Researcher: The target is 2-amino-4-hydroxy-6-hydroxymethyldihydropteridine pyrophosphokinase from Xanthomonadales.

Target sequence: MELAETPVIAHIGLGGNVGDVAATLDAALAGIDALPGSRVIATSRFYRTAPVGGIAQDDFINAVARIETRLPAPALLDGLFAIERAHGRDRHREQRWGPRTLDLDLLLYGDERIEADGLTVPHPRIAERAFVLVPLLEVSPEVVISDIGPARDALAMIGTCGCEALG

Starting minibinder: MRRSSRELALRRLDRLEEVVRLRSGLDEAEEFFEEFRRKMRREFERYADTPNAFRVIRVWRSIFELFWEYYLEEEERRRRQ

Here is the predicted structure of the unmutated complex.
């Protein structure tokens, strides 16, 4: 694994709806901060959103972390998977629409566009989700999403309905 | 948080830190393993008196195991060249 000489700004989406979600997200942030060549710069507040997909479950809690990282995007993503696995997540055996202890998503990696097996950046549904865009803009108000434009404009198009800050 | 829970968490951190030190070859380990070890020790105090201490240590172990595998693969490639 080779670390870059100059850090890249990346954005990580965090979410979950099972157990003590605040404690889970807090430990996940400690993990993200500990990734090689990486540091959490800012975190959004936690946001509550209603679940979708027709399965009865608790509300989701979502947040975004702005980080510096010298990891290549594939290695960063693998680090996120390792953090998810520490919380008992097994992506190969999980129900597609069921409860989630912890979801970590690589939303943005600098201004790069990446399309590889298992890795799509910018995240393909980033502009469709208020529960991503709201906390994203909290930590990076001026961020531009490659091939879409300013995240602020994307949020204006979809609105903030259903997204409530905690605390 | 009870003192015994903090003491148990500290023992787990000490064990993980020792594994990191021994596996990484100490002085010639990649700089990020040394940075990783120091960061765990420094950040532990934020969690030491909470139930979350055990969760954080488990997360750190999972991260170490992944990037130790990356290190071994890279060392093998270097030896072939």

Modeller: Every structure and outcome here is a computed view of the interface, not a laboratory measurement.

Researcher: In the first round, what do the binder mutations p.Tyr47Trp and p.Phe67Leu do to predicted binding?

Modeller: They weaken it greatly. In the binder's second helix, Trp47 keeps tyrosine's contact with target Ala30 and adds Asp26. In the third, Phe67 lies against target Met1, Pro36, Leu71 and Gly79, whereas the smaller leucine reaches only Pro36. Leaving that largely nonpolar patch uncovered may be costly, though the two mutations cannot be judged separately.

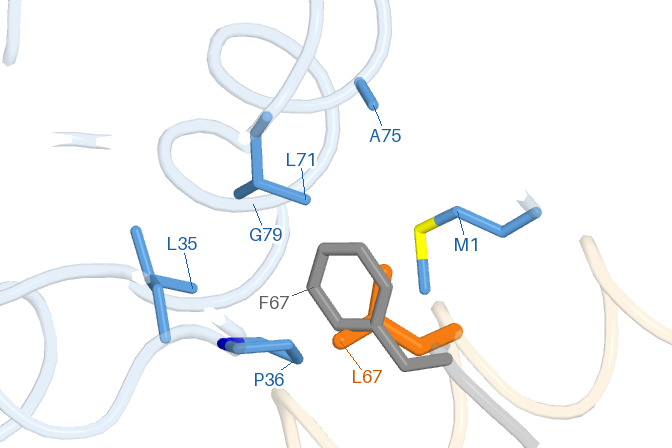
Binder p.Phe67Leu near target Met1, Pro36, Leu71 and Gly79, with the old side chain gray, the new one orange and target residues blue. The close-ups each come from a single predicted structure, whose polar contacts are dashed; the text follows the consensus of the predictions, so the two can differ.

Researcher: Is modelled binding tighter or looser after p.Val56Ile?

Modeller: Neither, really. Both side chains sit on the binder's third helix and touch Ala27 and Ala30 on a target helix. Isoleucine's extra carbon finds no new partner, so the starting sequence remains the working design.

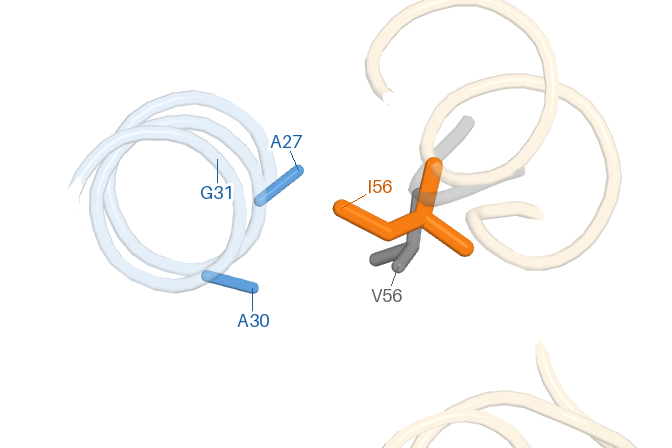
Binder p.Val56Ile beside target Ala27, Ala30 and Gly31.

Researcher: Would you rate p.Arg55Leu with p.Trp60Gly as positive, negative or null for predicted affinity?

Modeller: Strongly negative, most likely. Binder Arg55 hydrogen-bonds to target Thr24 and lies along Ala23, Ala27 and His87; leucine retains only His87. Binder Trp60 merely grazes target Ala30 and Ala34, and glycine has no lasting contact. The binder also settles differently. Either losing arginine's reach or putting flexible glycine in the third helix could be responsible.

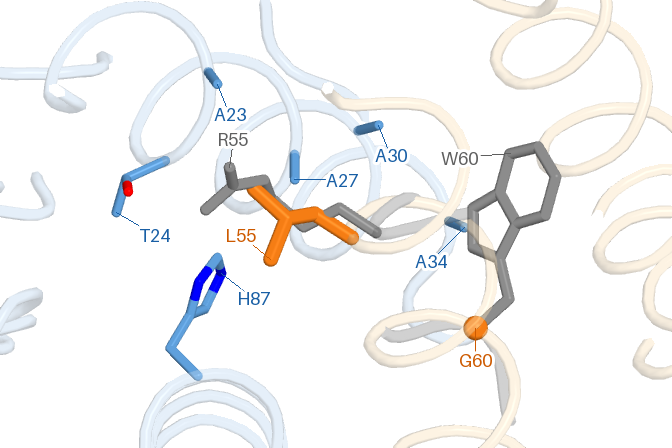
Binder p.Arg55Leu and p.Trp60Gly with target Ala23, Thr24, Ala27, Ala30, Ala34 and His87.

Researcher: What happens to computed affinity when p.Val59Phe is introduced?

Modeller: It falls sharply. Binder Val59 rests against Ile83 and Ala86 on another target helix. Phenylalanine adds target Gly31, but the binder moves, separating its Tyr47 from target Ala30 and its Asn52 from target Ala23. The ring is probably too bulky for the space between these target helices.

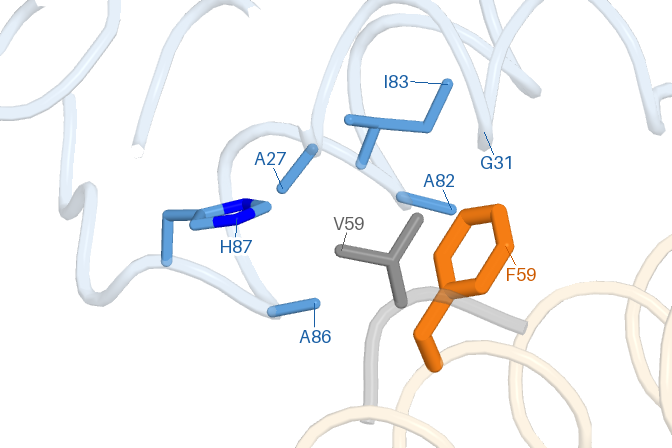
Binder p.Val59Phe among target Ala27, Gly31, Ile83 and Ala86.

Researcher: With p.Phe36Leu and p.Ser62Met, is the binder expected to attach better?

Modeller: No, less well. Phe36, in the binder's second helix, covers target Ala34, which leucine hardly reaches. Ser62, in the third, hydrogen-bonds to the backbone of target Ala82. Methionine's side chain cannot supply that bond and leans toward target Arg85 and Ala86 instead. Either loss might matter.

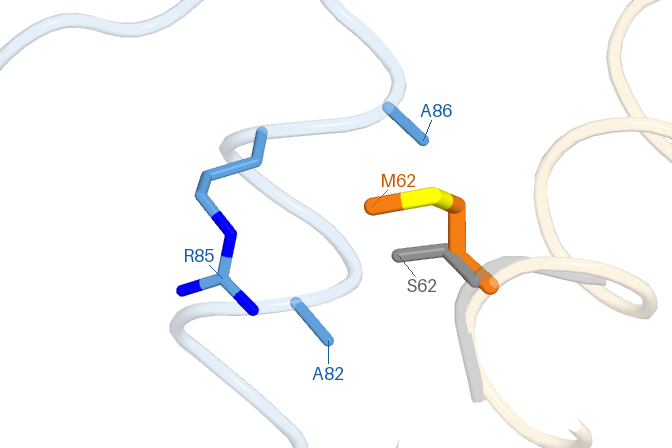
Binder p.Ser62Met beside target Ala82, Arg85 and Ala86.

Researcher: What does p.Val59Met do to predicted binding?

Modeller: Nothing notable. Methionine keeps target Ile83 and Ala86 and adds Ala27 and Gly31. Binder Lys39 gains a salt bridge to target Asp33, while binder Asn52 lets go of target Ala23. A flexible chain may fit where the rigid ring does not, but it brings no net benefit, so valine stays.

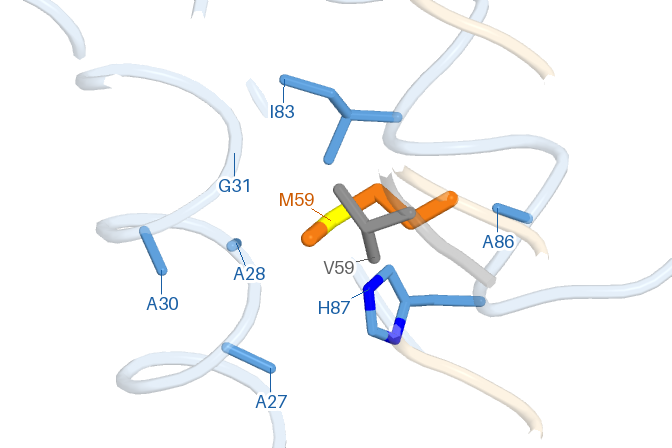
Binder p.Val59Met among target Ala27, Gly31, Ile83 and Ala86.

Researcher: Tighter or looser in the prediction after p.Phe67Met and p.Arg77Leu?

Modeller: Much looser. Like leucine earlier, binder Met67 keeps target Pro36 but gives up Met1, Leu71 and Gly79. Binder position 77, farther along the third helix, has no stable contact with either side chain. The uncovered patch is again a plausible cause, although an indirect effect of Leu77 cannot be excluded.

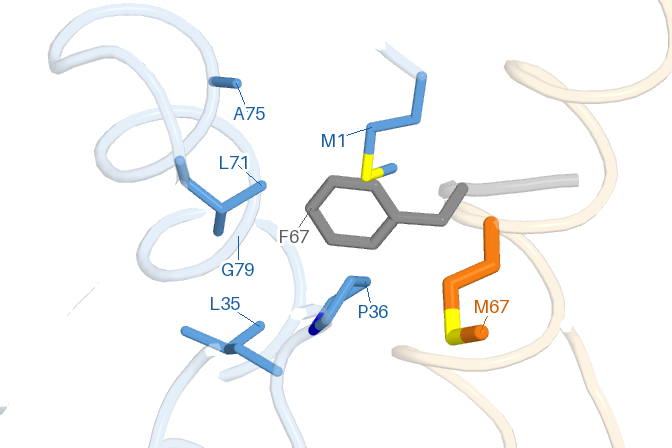
Binder p.Phe67Met near target Met1, Pro36, Leu71 and Gly79.

Researcher: Are p.Phe36Leu and p.Lys39Phe together positive, negative or null for modelled affinity?

Modeller: Negative, most likely. Binder Leu36 again only brushes target Ala34. One helical turn away, Lys39 hydrogen-bonds to the backbone of target Asp33 and Ser38. Phenylalanine lies against target Asp33 and Ala34 but cannot donate those bonds. Both pairs containing Leu36 fare worse, which casts suspicion on it without isolating it.

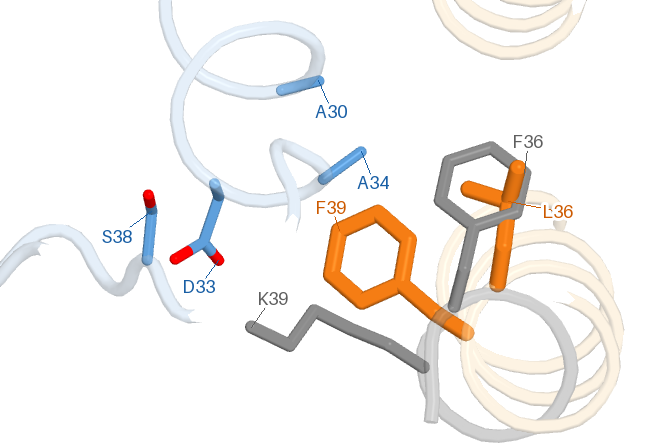
Binder p.Lys39Phe and p.Phe36Leu near target Asp33, Ala34 and Ser38.

Researcher: What happens to predicted affinity with p.Leu66Phe and p.Phe67Met?

Modeller: It rises, and this pair enters the working design. Binder Leu66 touches target Asp78 and Ala82; phenylalanine keeps both and extends to Leu35, Pro36 and Gly79. Binder Met67 again touches only target Pro36. The new ring may cover some of what the old one leaves bare, which would explain why Met67 is acceptable here. The gain belongs to the pair, and comes despite binder Tyr70 losing its hydrogen bond to target Asp78.

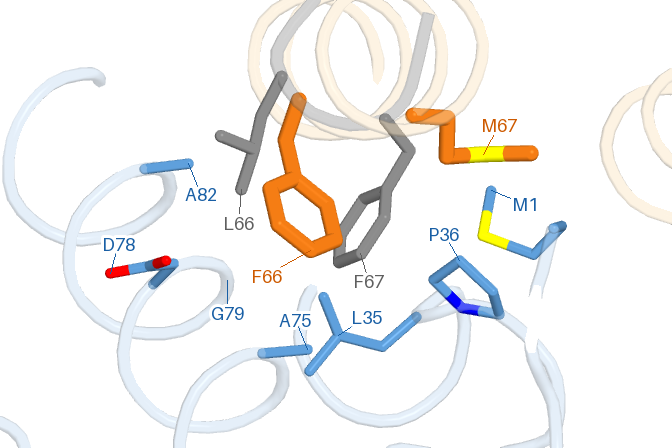
Binder p.Leu66Phe and p.Phe67Met with target Leu35, Pro36, Asp78, Gly79 and Ala82.

Researcher: Is attachment predicted to be better after p.Asn52Arg?

Modeller: No, it is poorer than in the new working design. Asn52, early in the binder's third helix, hydrogen-bonds to the backbone of target Ala23. Arginine still touches that residue but trades the bond for a salt bridge to target Asp26. An exposed charge pair, competing with water, may be worth less than a short, well-placed hydrogen bond.

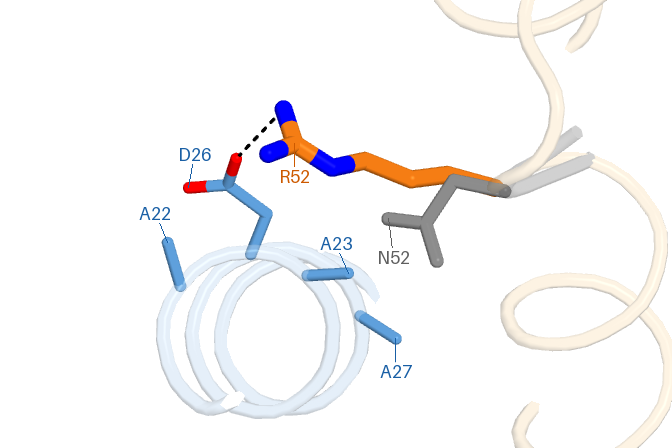
Binder p.Asn52Arg beside target Ala23 and Asp26.

Researcher: What does p.Val59Leu do to computed binding?

Modeller: It weakens it. In this working design, binder Val59 touches target Ala27 and Ile83. Leucine keeps Ile83 and gains Gly31 and Ala86, but loses Ala27. As with phenylalanine, binder Tyr47 leaves target Ala30, and binder Asn52 loses its hydrogen bond. Extra bulk seems tolerable here only when it is as pliable as methionine.

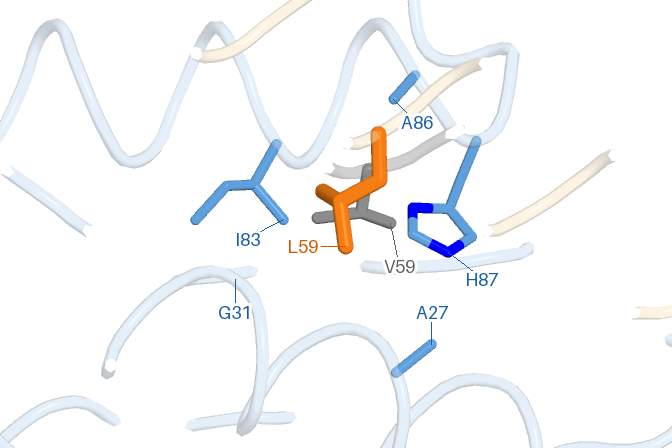
Binder p.Val59Leu among target Ala27, Gly31, Ile83 and Ala86.

Researcher: Is predicted binding tighter or looser after p.Phe36Glu and p.Phe66His?

Modeller: Far looser. Binder Glu36 abandons target Ala34 for Pro36 and a hydrogen bond to the Gly37 backbone. Binder His66 retains only target Ala82 from phenylalanine's broad footprint. Both mutations put polar groups where nonpolar rings meet the target, and the cost of shedding their water may go unrepaid. Their separate shares are unknown.

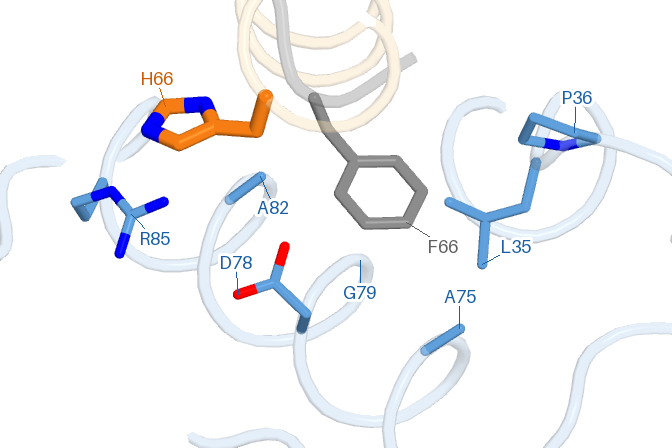
Binder p.Phe66His near target Leu35, Pro36, Asp78, Gly79 and Ala82.

Researcher: How would you rate p.Val56Ala with p.Ile63Asp for expected affinity?

Modeller: Strongly negative, most likely, and the binder can no longer be placed reliably. In the working design, its Val56 covers target Ala27 and Ala30, and its Ile63, midway along the third helix, nestles against target Gly31, Leu35 and Ile83. Burying a charge there is probably costly, and alanine offers less surface than valine, but no trustworthy contacts confirm either explanation.

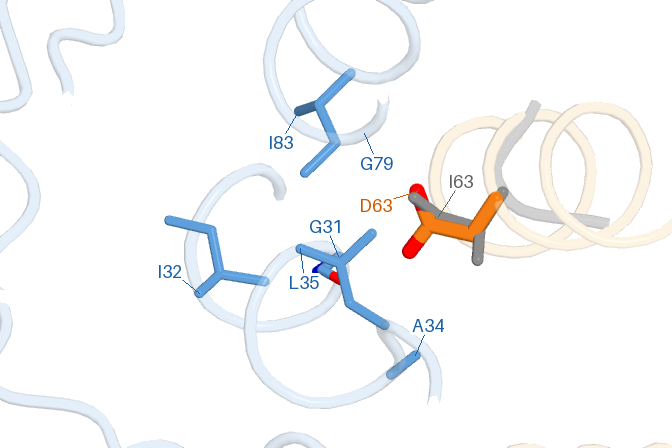
Binder p.Ile63Asp, laid onto the earlier design's pose, near target Gly31, Leu35 and Ile83.

Researcher: What happens to modelled affinity when p.Phe66Gln is introduced?

Modeller: It holds steady, and Phe66 stays. Glutamine gives up target Leu35, Pro36 and Gly79, keeps Asp78 and Ala82, and hydrogen-bonds to Arg85. Binder Phe32 also gains contact with target Leu3. These additions may offset the losses. So the ring's wider coverage is not essential, and polarity at position 66 cannot alone explain the histidine round.

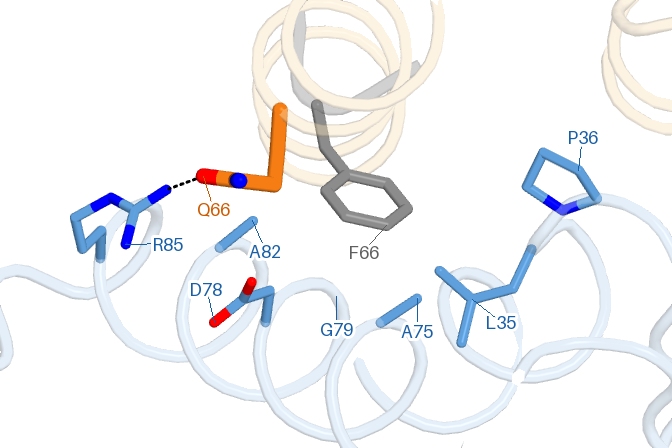
Binder p.Phe66Gln near target Leu35, Pro36, Asp78, Ala82 and Arg85.

Researcher: After p.Ser24Ala and p.Trp60Phe, should the binder attach better, according to the prediction?

Modeller: No, it attaches less well. Binder position 24 lies in a loop and has no persistent target contact either way. Binder Phe60 meets target Ala34 more firmly than tryptophan does, while binder Val56 loses target Ala30. These small changes do not clearly explain the decline.

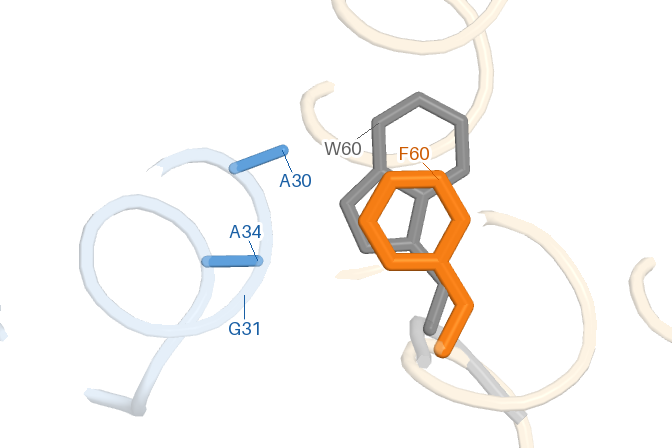
Binder p.Trp60Phe beside target Ala30, Gly31 and Ala34.

Researcher: What does p.Tyr71Phe do to predicted binding?

Modeller: It strengthens it, and Phe71 joins the working design. Tyr71, late in the binder's third helix, only skims target Met1. Without the hydroxyl, the ring settles against Leu3 and Pro36 in the target's loops, nonpolar partners that probably suit it better. Binder Phe32 also moves from target Met1 to Leu3 and Arg70, and binder Ile63 gains target Ala34.

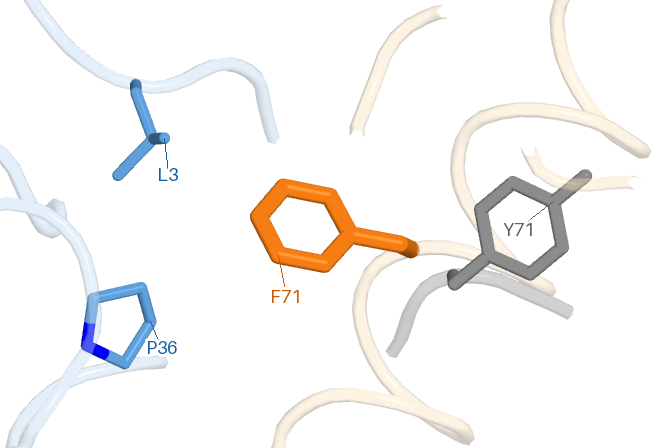
Binder p.Tyr71Phe beside target Leu3 and Pro36.

Researcher: Tighter or looser computed binding after p.Ile63Trp?

Modeller: Much looser, with no dependable placement of the binder. Its Ile63 fits among target Gly31, Ala34, Leu35 and Ile83. Tryptophan is also hydrophobic but much larger, so I infer that it cannot fit. Together with the aspartate round, this suggests that both size and chemistry matter here.

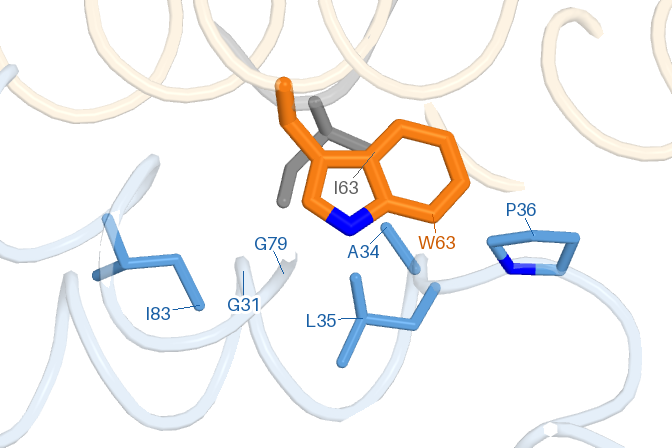
Binder p.Ile63Trp, laid onto the earlier design's pose, near target Gly31, Ala34, Leu35 and Ile83.

Researcher: Are p.Val20Phe and p.Asn52Arg positive, negative or null for predicted affinity?

Modeller: Negative, most likely. Position 20, in the binder's first helix, stays clear of the target. Binder Arg52 again loses the backbone bond to target Ala23, this time forming a salt bridge with target Asp20. Binder Val56, Val59 and Ile63 also lose contacts. This agrees with arginine's earlier result alone, though Phe20 could contribute.

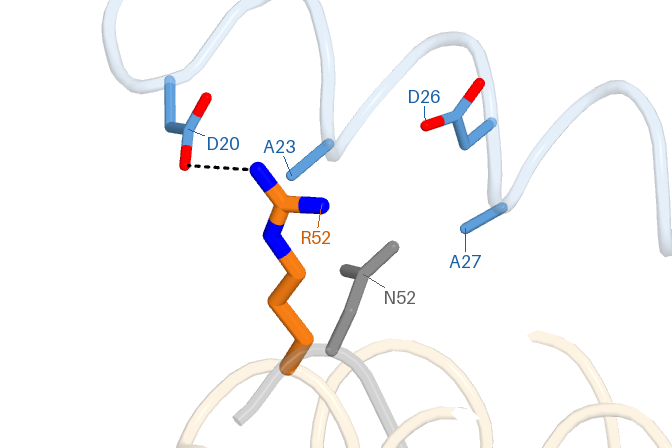
Binder p.Asn52Arg near target Asp20, Ala23 and Asp26.

Researcher: Which design comes out best overall?

Modeller: The one carrying p.Leu66Phe, p.Phe67Met and p.Tyr71Phe. It is predicted to bind far better than the starting design, and its interface is modelled with confidence.

Final sequence: MRRSSRELALRRLDRLEEVVRLRSGLDEAEEFFEEFRRKMRREFERYADTPNAFRVIRVWRSIFEFMWEYFLEEEERRRRQ

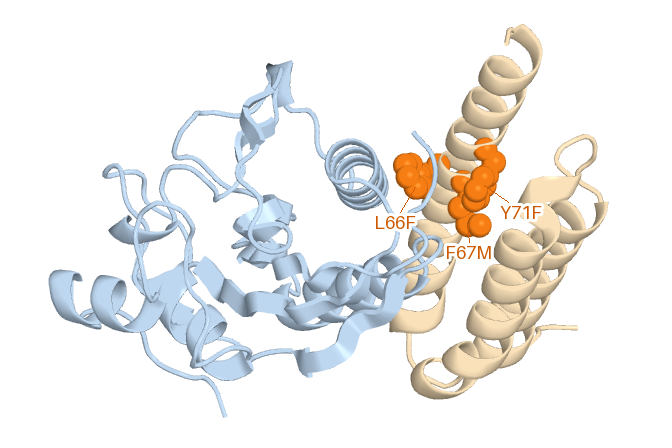
The final complex, with the target pale blue, the binder pale orange and the side chains that differ from the start as orange spheres.

Researcher: What does this target want from a binder?

Modeller: The predictions favor a helix presenting modest nonpolar side chains to the target's alanine-rich helices. Binder Val56, Val59 and Ile63 form that core against target Ala27, Gly31, Leu35 and Ile83. Isoleucine at 56 and methionine at 59 are tolerated without gain.

Farther along, they favor larger nonpolar groups around target Leu3, Leu35 and Pro36: binder Phe66 paired with Met67, and Phe71. Glutamine can serve at 66, where it reaches target Arg85. Binder Phe32 and Tyr70 also cover target Leu3, and Phe36 covers Ala34.

At the edges, they favor keeping the hydrogen bonds from binder Asn52 to target Ala23, Arg55 to target Thr24, and Lys39 to target Asp33 and Ser38, though only Asn52 is changed on its own.

They argue against leucine or phenylalanine at binder position 59, tryptophan and probably charge at 63, and arginine at 52. With evidence only from paired mutations, they also discourage replacing Phe36 or Trp60, or shrinking Phe67 while position 66 remains leucine.